A phenylalanine stands out on a helical face of antibiotic biosynthesis monooxygenase from Desulfobacter, offering its aromatic ring to a 75-residue minibinder. All structures and binding outcomes here are computed predictions, and experiments might show something different.

Target sequence: MIILKINLTVLAEKQKEFLQTLLSLIESIKKEKGCSSYALFYEITDKNSFCIMEEWTNQKDLNHHLKSFRFGVLLGTKPLLLKPPIIQIYTPIDIRGMVFVEAIRAKEKE

Starting binder: SSEKKKKLFDLFLELAELALEKGEMSEEEGKEAFKIMVRDFKVLSPDVLIEQIRNVFPSPESQELIDKFEEENSD

Modelled complex:
């Protein structure tokens, strides 16, 4: 599993254009081979700060996405941003869920 | 302006034809890109449209055509 995180700080007066670009892409990106998750977030206290979180099954499918014209359209939002987008790619070495959390909480109560 | 957007759309078509000829874009990708660009040309400003075009057609040849367009239409 590979995680692509994109942080975008949008100019206050440009939010409409920014969202139009993203809304045009979301359903198509979700259908791409190897896309297991796609979500858009914004900060409740700073509605100009957006984060896109994508999950990909393997590096080959992520690389295809990064080369795609759809990713190019996303990069086209650069004139609408206060600063360059921050792109980070994570390859988790371990993934733990609620079972791990429950075990930690049980141990600490002892 | 409306005139700049019309010229940008012509540039998009030229770049798409070049990408298809070079095998850099499939026919199905070209059809999807065309639908997206037609919608975006109605809504988005020239600055955003130019940046989209640069990132959709990243080849050196395409970048040269885009640079020439911007130089000729900088006013």
């Amino acid at each position: 599993m590979i995680i692509l995180k994109i942080n975008l700080t949008v100019l206050a007066e440009k939010q409409k254009e920014f969202l139009q670009t993203l809304l045009s892409l979301i359903e198509s990106i979700k259908k791409e081979k190897g896309c297991s998750s796609y979500a858009l977030f914004y900060e409740i206290t700073d509605k100009n700060s957006f984060c896109i979180m994508e999950e990909w099954t393997n590096q080959k499918d992520l690389n295809h996405h990064l080369k795609s014209f759809r990713f190019g359209v996303l990069l086209g939002t650069k004139p609408l941003l206060l600063k360059p987008p921050i792109i980070q790619i994570y390859t988790p070495i371990d993934i733990r869920g609620m079972v791990f959390v429950e075990a930690i909480r049980a141990k600490e109560k002892e | 302006s409306s005139e700049k957007k019309k010229k940008l759309f012509d540039l998009f078509l030229e770049l798409a034809e070049l990408a298809l000829e070079k095998g850099e874009m499939s026919e199905e990708e070209g059809k999807e890109a065309f639908k997206i660009m037609v919608r975006d040309f109605k809504v988005l400003s020239p600055d955003v449209l130019i940046e989209q075009i640069r990132n959709v057609f990243p080849s050196p040849e395409s970048q040269e055509l885009i640079d020439k367009f911007e130089e000729e239409n900088s006013d």

Each variant makes one substitution in the template, the best binder so far.

## Variant 1

Problem: Binder V43, on helix 2, grazes target Q20. Is V to I at position 43 an upgrade for binding?

Solution: No, it is a predicted sideways move, so valine stays. Isoleucine rests more fully against Q20, but an extra carbon against a polar side chain probably adds little.

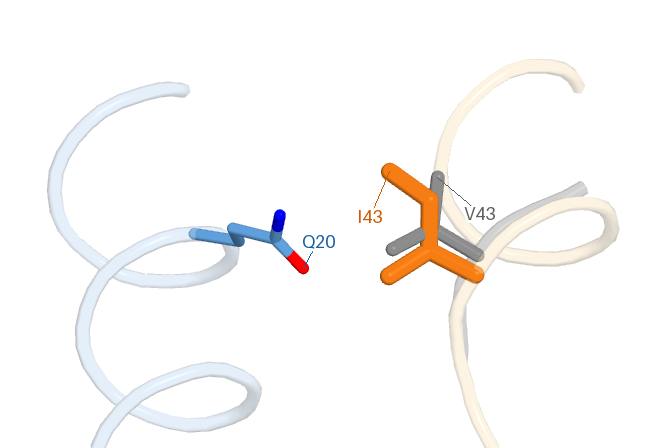
V to I at position 43, with the old side chain gray, the new one orange and target Q20 blue. Throughout, dashed lines are the polar contacts of just the one model drawn; the discussion ignores those that don't recur across predictions.

## Variant 2

Problem: Binder N55, on helix 3, lies against target G72 and L75. Say whether N to L at position 55 raises binding.

Solution: It doesn't; it lowers predicted binding. The variant cannot be placed reliably on the target, so any need for asparagine's shape or polarity is conjecture.

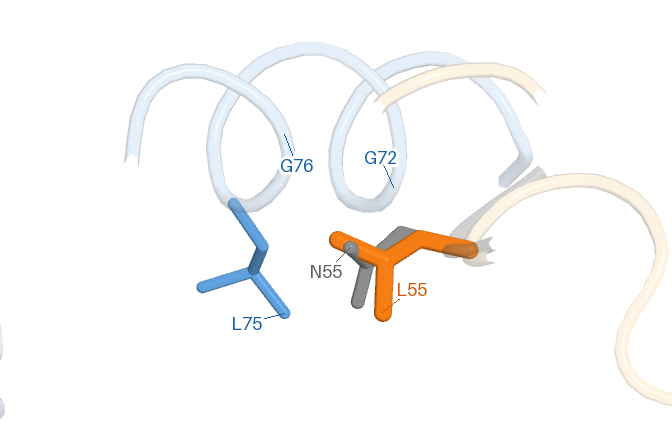
N to L at position 55, beside target G72, L75 and G76.

## Variant 3

Problem: Binder E29, on helix 2, leans on the target's phenylalanine, F69. Would E to S at position 29 make the binder hold on any differently?

Solution: Yes, more weakly, as modelled. No dependable bound arrangement emerges. Serine gives up both reach and negative charge, and either might matter.

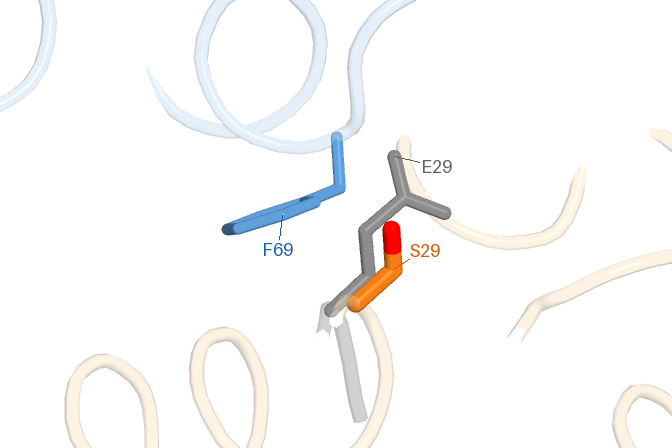
E to S at position 29, beside target F69.

## Variant 4

Problem: The template keeps E29 against target F69. Would a variant with E to Y at position 29 outcompete it?

Solution: No, it is predicted to lose by a wide margin. Its placement is uncertain, leaving no evidence that the two aromatic rings pair up.

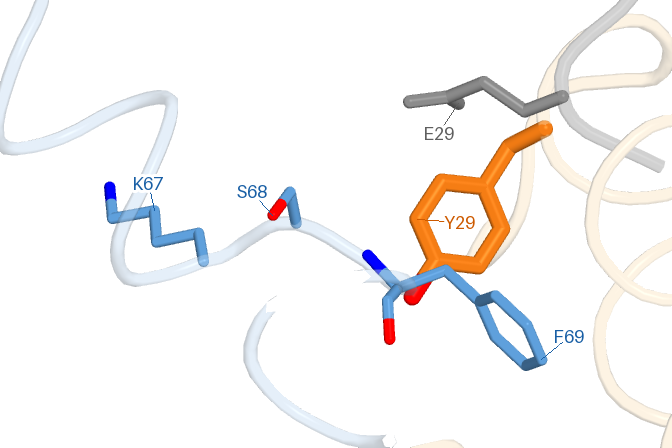
E to Y at position 29, near target K67, S68 and F69.

## Variant 5

Problem: Binder E32, on helix 2, touches target F69, hydrogen-bonds to S28 and forms a salt bridge with R70. Does E to Q at position 32 tighten the binder's hold?

Solution: Seemingly not; its computed grip loosens. The bound geometry is unresolved, but glutamine is a neutral near-copy of glutamate, which suggests that charge matters.

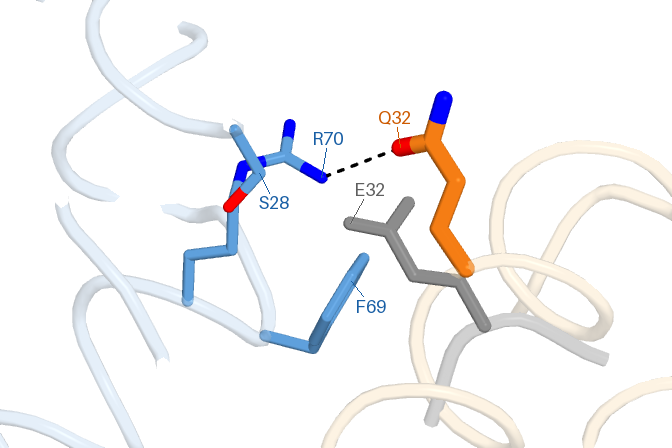
E to Q at position 32, near target S28, F69 and R70.

## Variant 6

Problem: Is E to M at position 29, where the binder's glutamate meets target F69, an upgrade?

Solution: No, it is a large predicted downgrade, without a trustworthy model of the complex. A flexible hydrophobic chain apparently cannot replace glutamate, whose charge may suit nearby target K67 and R70.

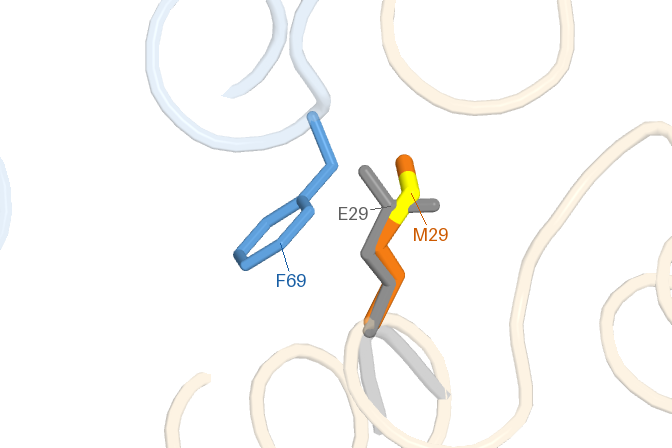
E to M at position 29, beside target F69.

## Variant 7

Problem: Binder E51, on helix 3, contacts target G76, K78 and P79. Say whether E to S at position 51 raises binding.

Solution: It does in the prediction, and serine enters the template. It leaves K78, keeps the other contacts and hydrogen-bonds to the backbone of G76, while binder V56 reaches target V73. A short side chain probably lets the helices settle together.

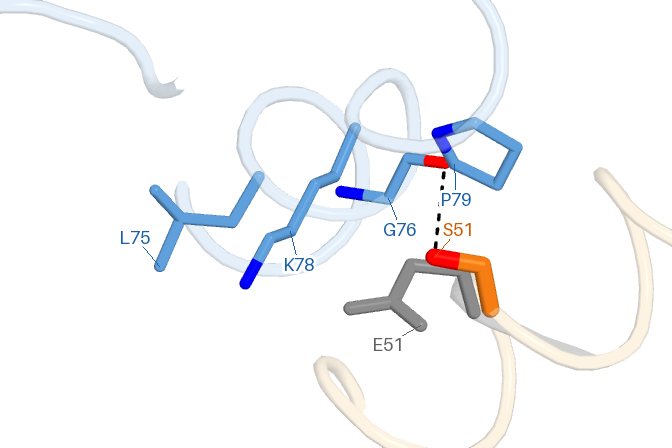
E to S at position 51, near target L75, G76, K78 and P79.

## Variant 8

Problem: Binder R39, on helix 2, rests on target S24 and hydrogen-bonds to its side chain and backbone. Would R to T at position 39 change binding?

Solution: Yes, the variant is expected to bind more strongly and becomes the template. Threonine loses those bonds and only brushes target Q20, so the contacts do not explain the gain.

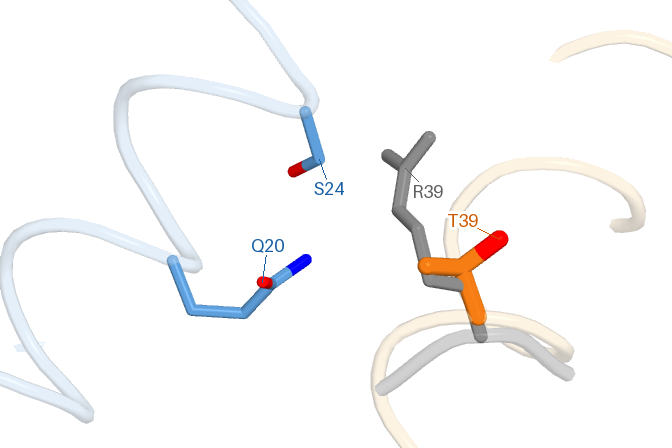
R to T at position 39, near target Q20 and S24.

## Variant 9

Problem: Binder Q52, on helix 3, sits against target V73 and G76. Would a variant with Q to I at position 52 outcompete the template?

Solution: Yes, by a large predicted margin, and isoleucine is kept. It touches the same residues, probably matching their nonpolar surface better than an amide does. Binder I36 also gains target L25 and binder N55 gains target G76, although binder S45 loses its hydrogen bonds to target E17.

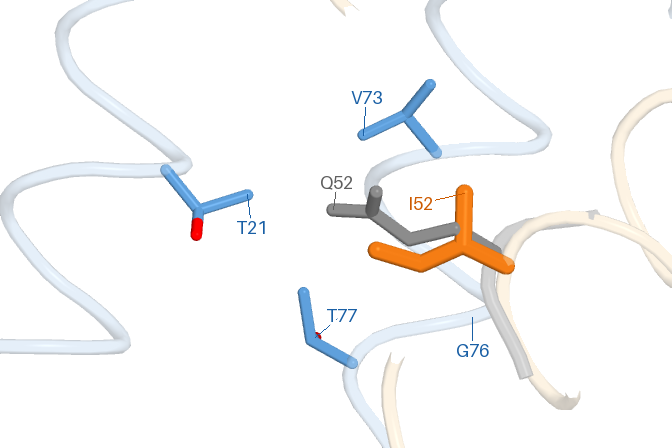
Q to I at position 52, near target T21, V73, G76 and T77.

## Variant 10

Problem: Binder N55 now touches target G72, L75 and G76. In this setting, does N to L at position 55 give a tighter hold?

Solution: Seemingly not; the modelled grip loosens sharply. Leucine meets the same residues, so contacts alone give no explanation. Its two failures suggest that this glycine-lined surface prefers a compact, flat amide.

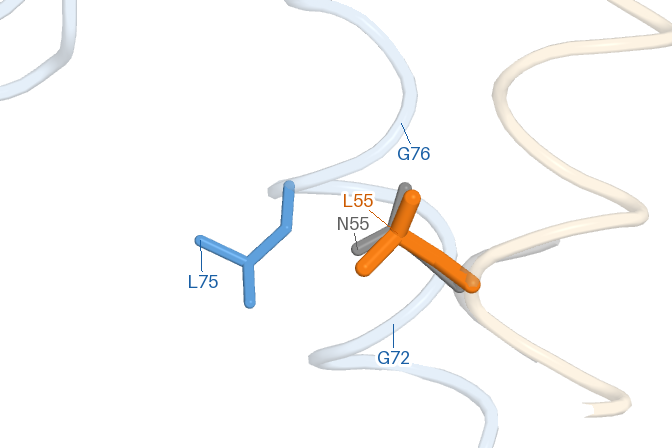
N to L at position 55, beside target G72, L75 and G76.

## Variant 11

Problem: Binder S51 touches target G76 and P79, hydrogen-bonding to the glycine's backbone. Is S to R at position 51 an upgrade?

Solution: No, it is a steep computed downgrade. Arginine keeps both neighbors but loses the bond. Target F69 trades binder E29 and E32 for M37 and V56, and binder D40 hydrogen-bonds to target S24. The long side chain may push the binder out of its seat.

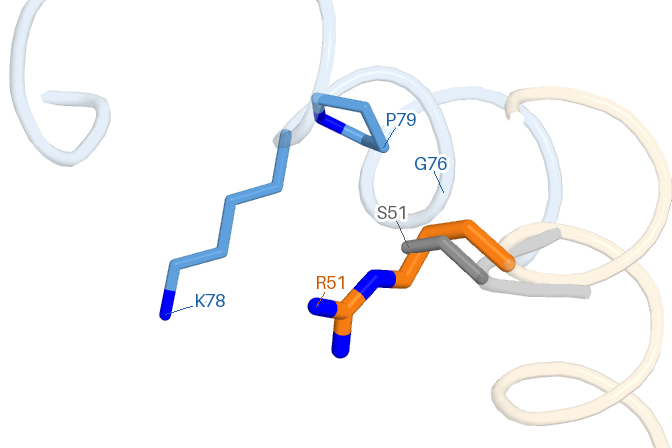
S to R at position 51, near target G76, K78 and P79.

## Variant 12

Problem: Binder V56, on helix 3, rests on target V73. Say whether V to T at position 56 raises binding.

Solution: It doesn't; predicted binding falls. Threonine touches target F69, G72 and V73, while F69 leaves binder E29 and E32 for F12, M37 and F57. Despite the wider contact, a hydroxyl probably suits this nonpolar spot less than a methyl does.

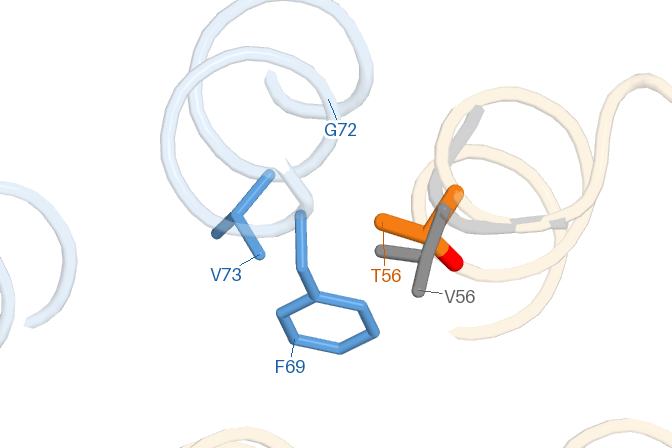
V to T at position 56, near target F69, G72 and V73.

## Variant 13

Problem: Binder D40, on helix 2, skims target T21, S24 and V73. Would D to L at position 40 make the binder hold on any differently?

Solution: Yes, more strongly in the prediction, and leucine joins the template. It settles against T21, although binder E32 loses its salt bridge to target R70. Leucine likely adds hydrophobic contact and avoids the cost of partly burying a charge.

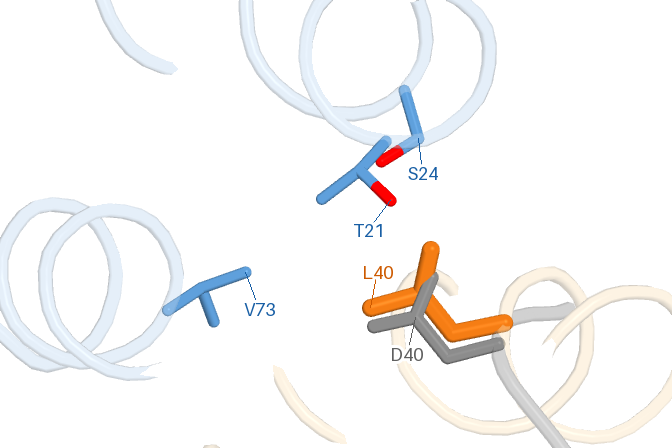
D to L at position 40, near target T21, S24 and V73.

## Variant 14

Problem: Binder D47, on helix 3, only just reaches target P79. Would a variant with D to E at position 47 outcompete the template?

Solution: Plausibly not; they look evenly matched as modelled, so aspartate stays. The longer glutamate lies against P79, but this peripheral contact seems to add little.

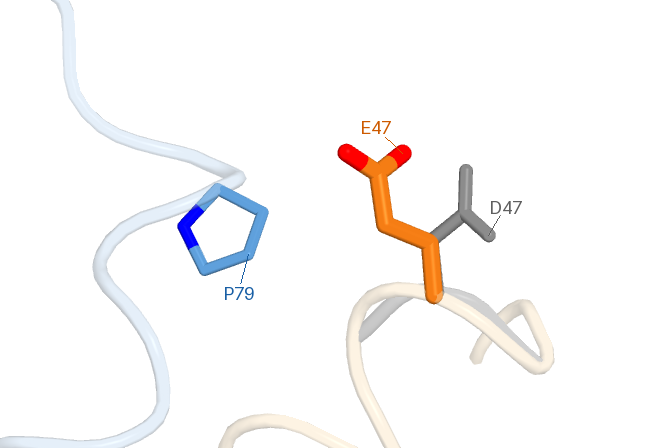
D to E at position 47, beside target P79.

## Variant 15

Problem: Binder E32 now simply leans on target F69. Does E to M at position 32 tighten the hold?

Solution: Seemingly not; the predicted grip loosens. Methionine lies against target R70 instead. Binder M37 replaces E29 on target F69, binder S51 loses packing against target G76, and binder S45 regains a backbone hydrogen bond with target E17. As with glutamine, removing the charge may hurt, even without a direct salt bridge to lose.

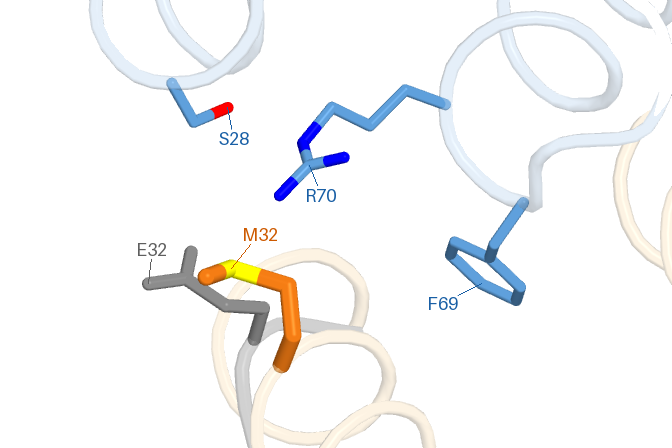
E to M at position 32, near target S28, F69 and R70.

## Variant 16

Problem: Binder E29 still adjoins target F69 in the template. Is E to R at position 29 an upgrade?

Solution: No, it is a major predicted downgrade. Arginine still touches F69, which gains binder M37 and loses binder E32. Binder E32 and S45 renew bonds to target R70 and E17, respectively, while binder S51 and N55 lose packing against target G76 and G72. Every replacement tried here removes a negative charge, plausibly the shared fault beside target K67 and R70.

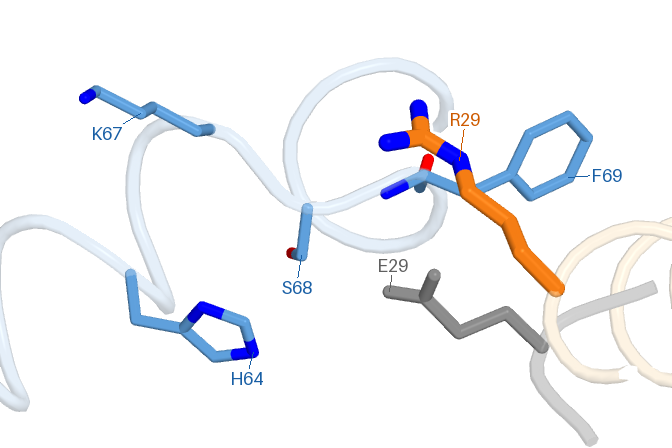
E to R at position 29, near target H64, K67, S68 and F69.

## The resulting binder

The best design carries E to S at position 51, R to T at position 39, Q to I at position 52 and D to L at position 40. It is predicted to bind far better than the starting binder, with a confidently modelled interface.

Final binder: SSEKKKKLFDLFLELAELALEKGEMSEEEGKEAFKIMVTLFKVLSPDVLISIIRNVFPSPESQELIDKFEEENSD

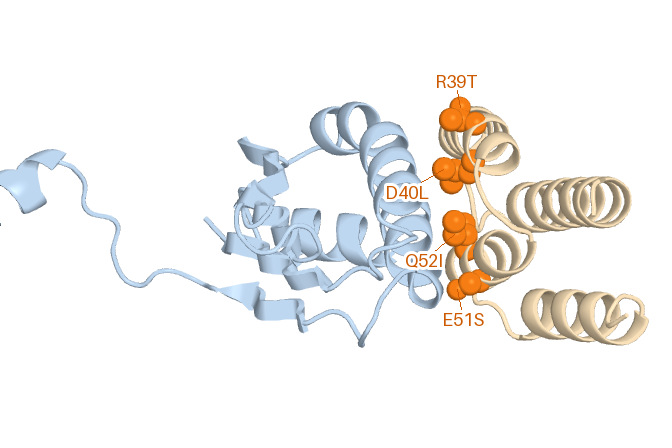
The final complex, with the target pale blue, the binder pale orange and the substituted side chains as orange spheres.

The predictions favor a largely nonpolar face across binder helices 2 and 3. On helix 2, A33 and I36 meet target F69, with I36 also reaching target L25, and L40 covers target T21. On helix 3, V48 meets target L80, while I52 and V56 cover target V73. Isoleucine at position 52 brings the largest single predicted gain.

Opposite target G72 and G76, the models prefer small polar side chains: N55, and S51 with its bond to the target backbone. Beside target F69, they prefer glutamates at binder positions 29 and 32. Threonine fares better than arginine at position 39, while modest lengthening at positions 43 and 47 makes little difference.

The predictions argue against removing either glutamate, placing a long side chain at position 51, using leucine at position 55 or adding a hydroxyl at position 56.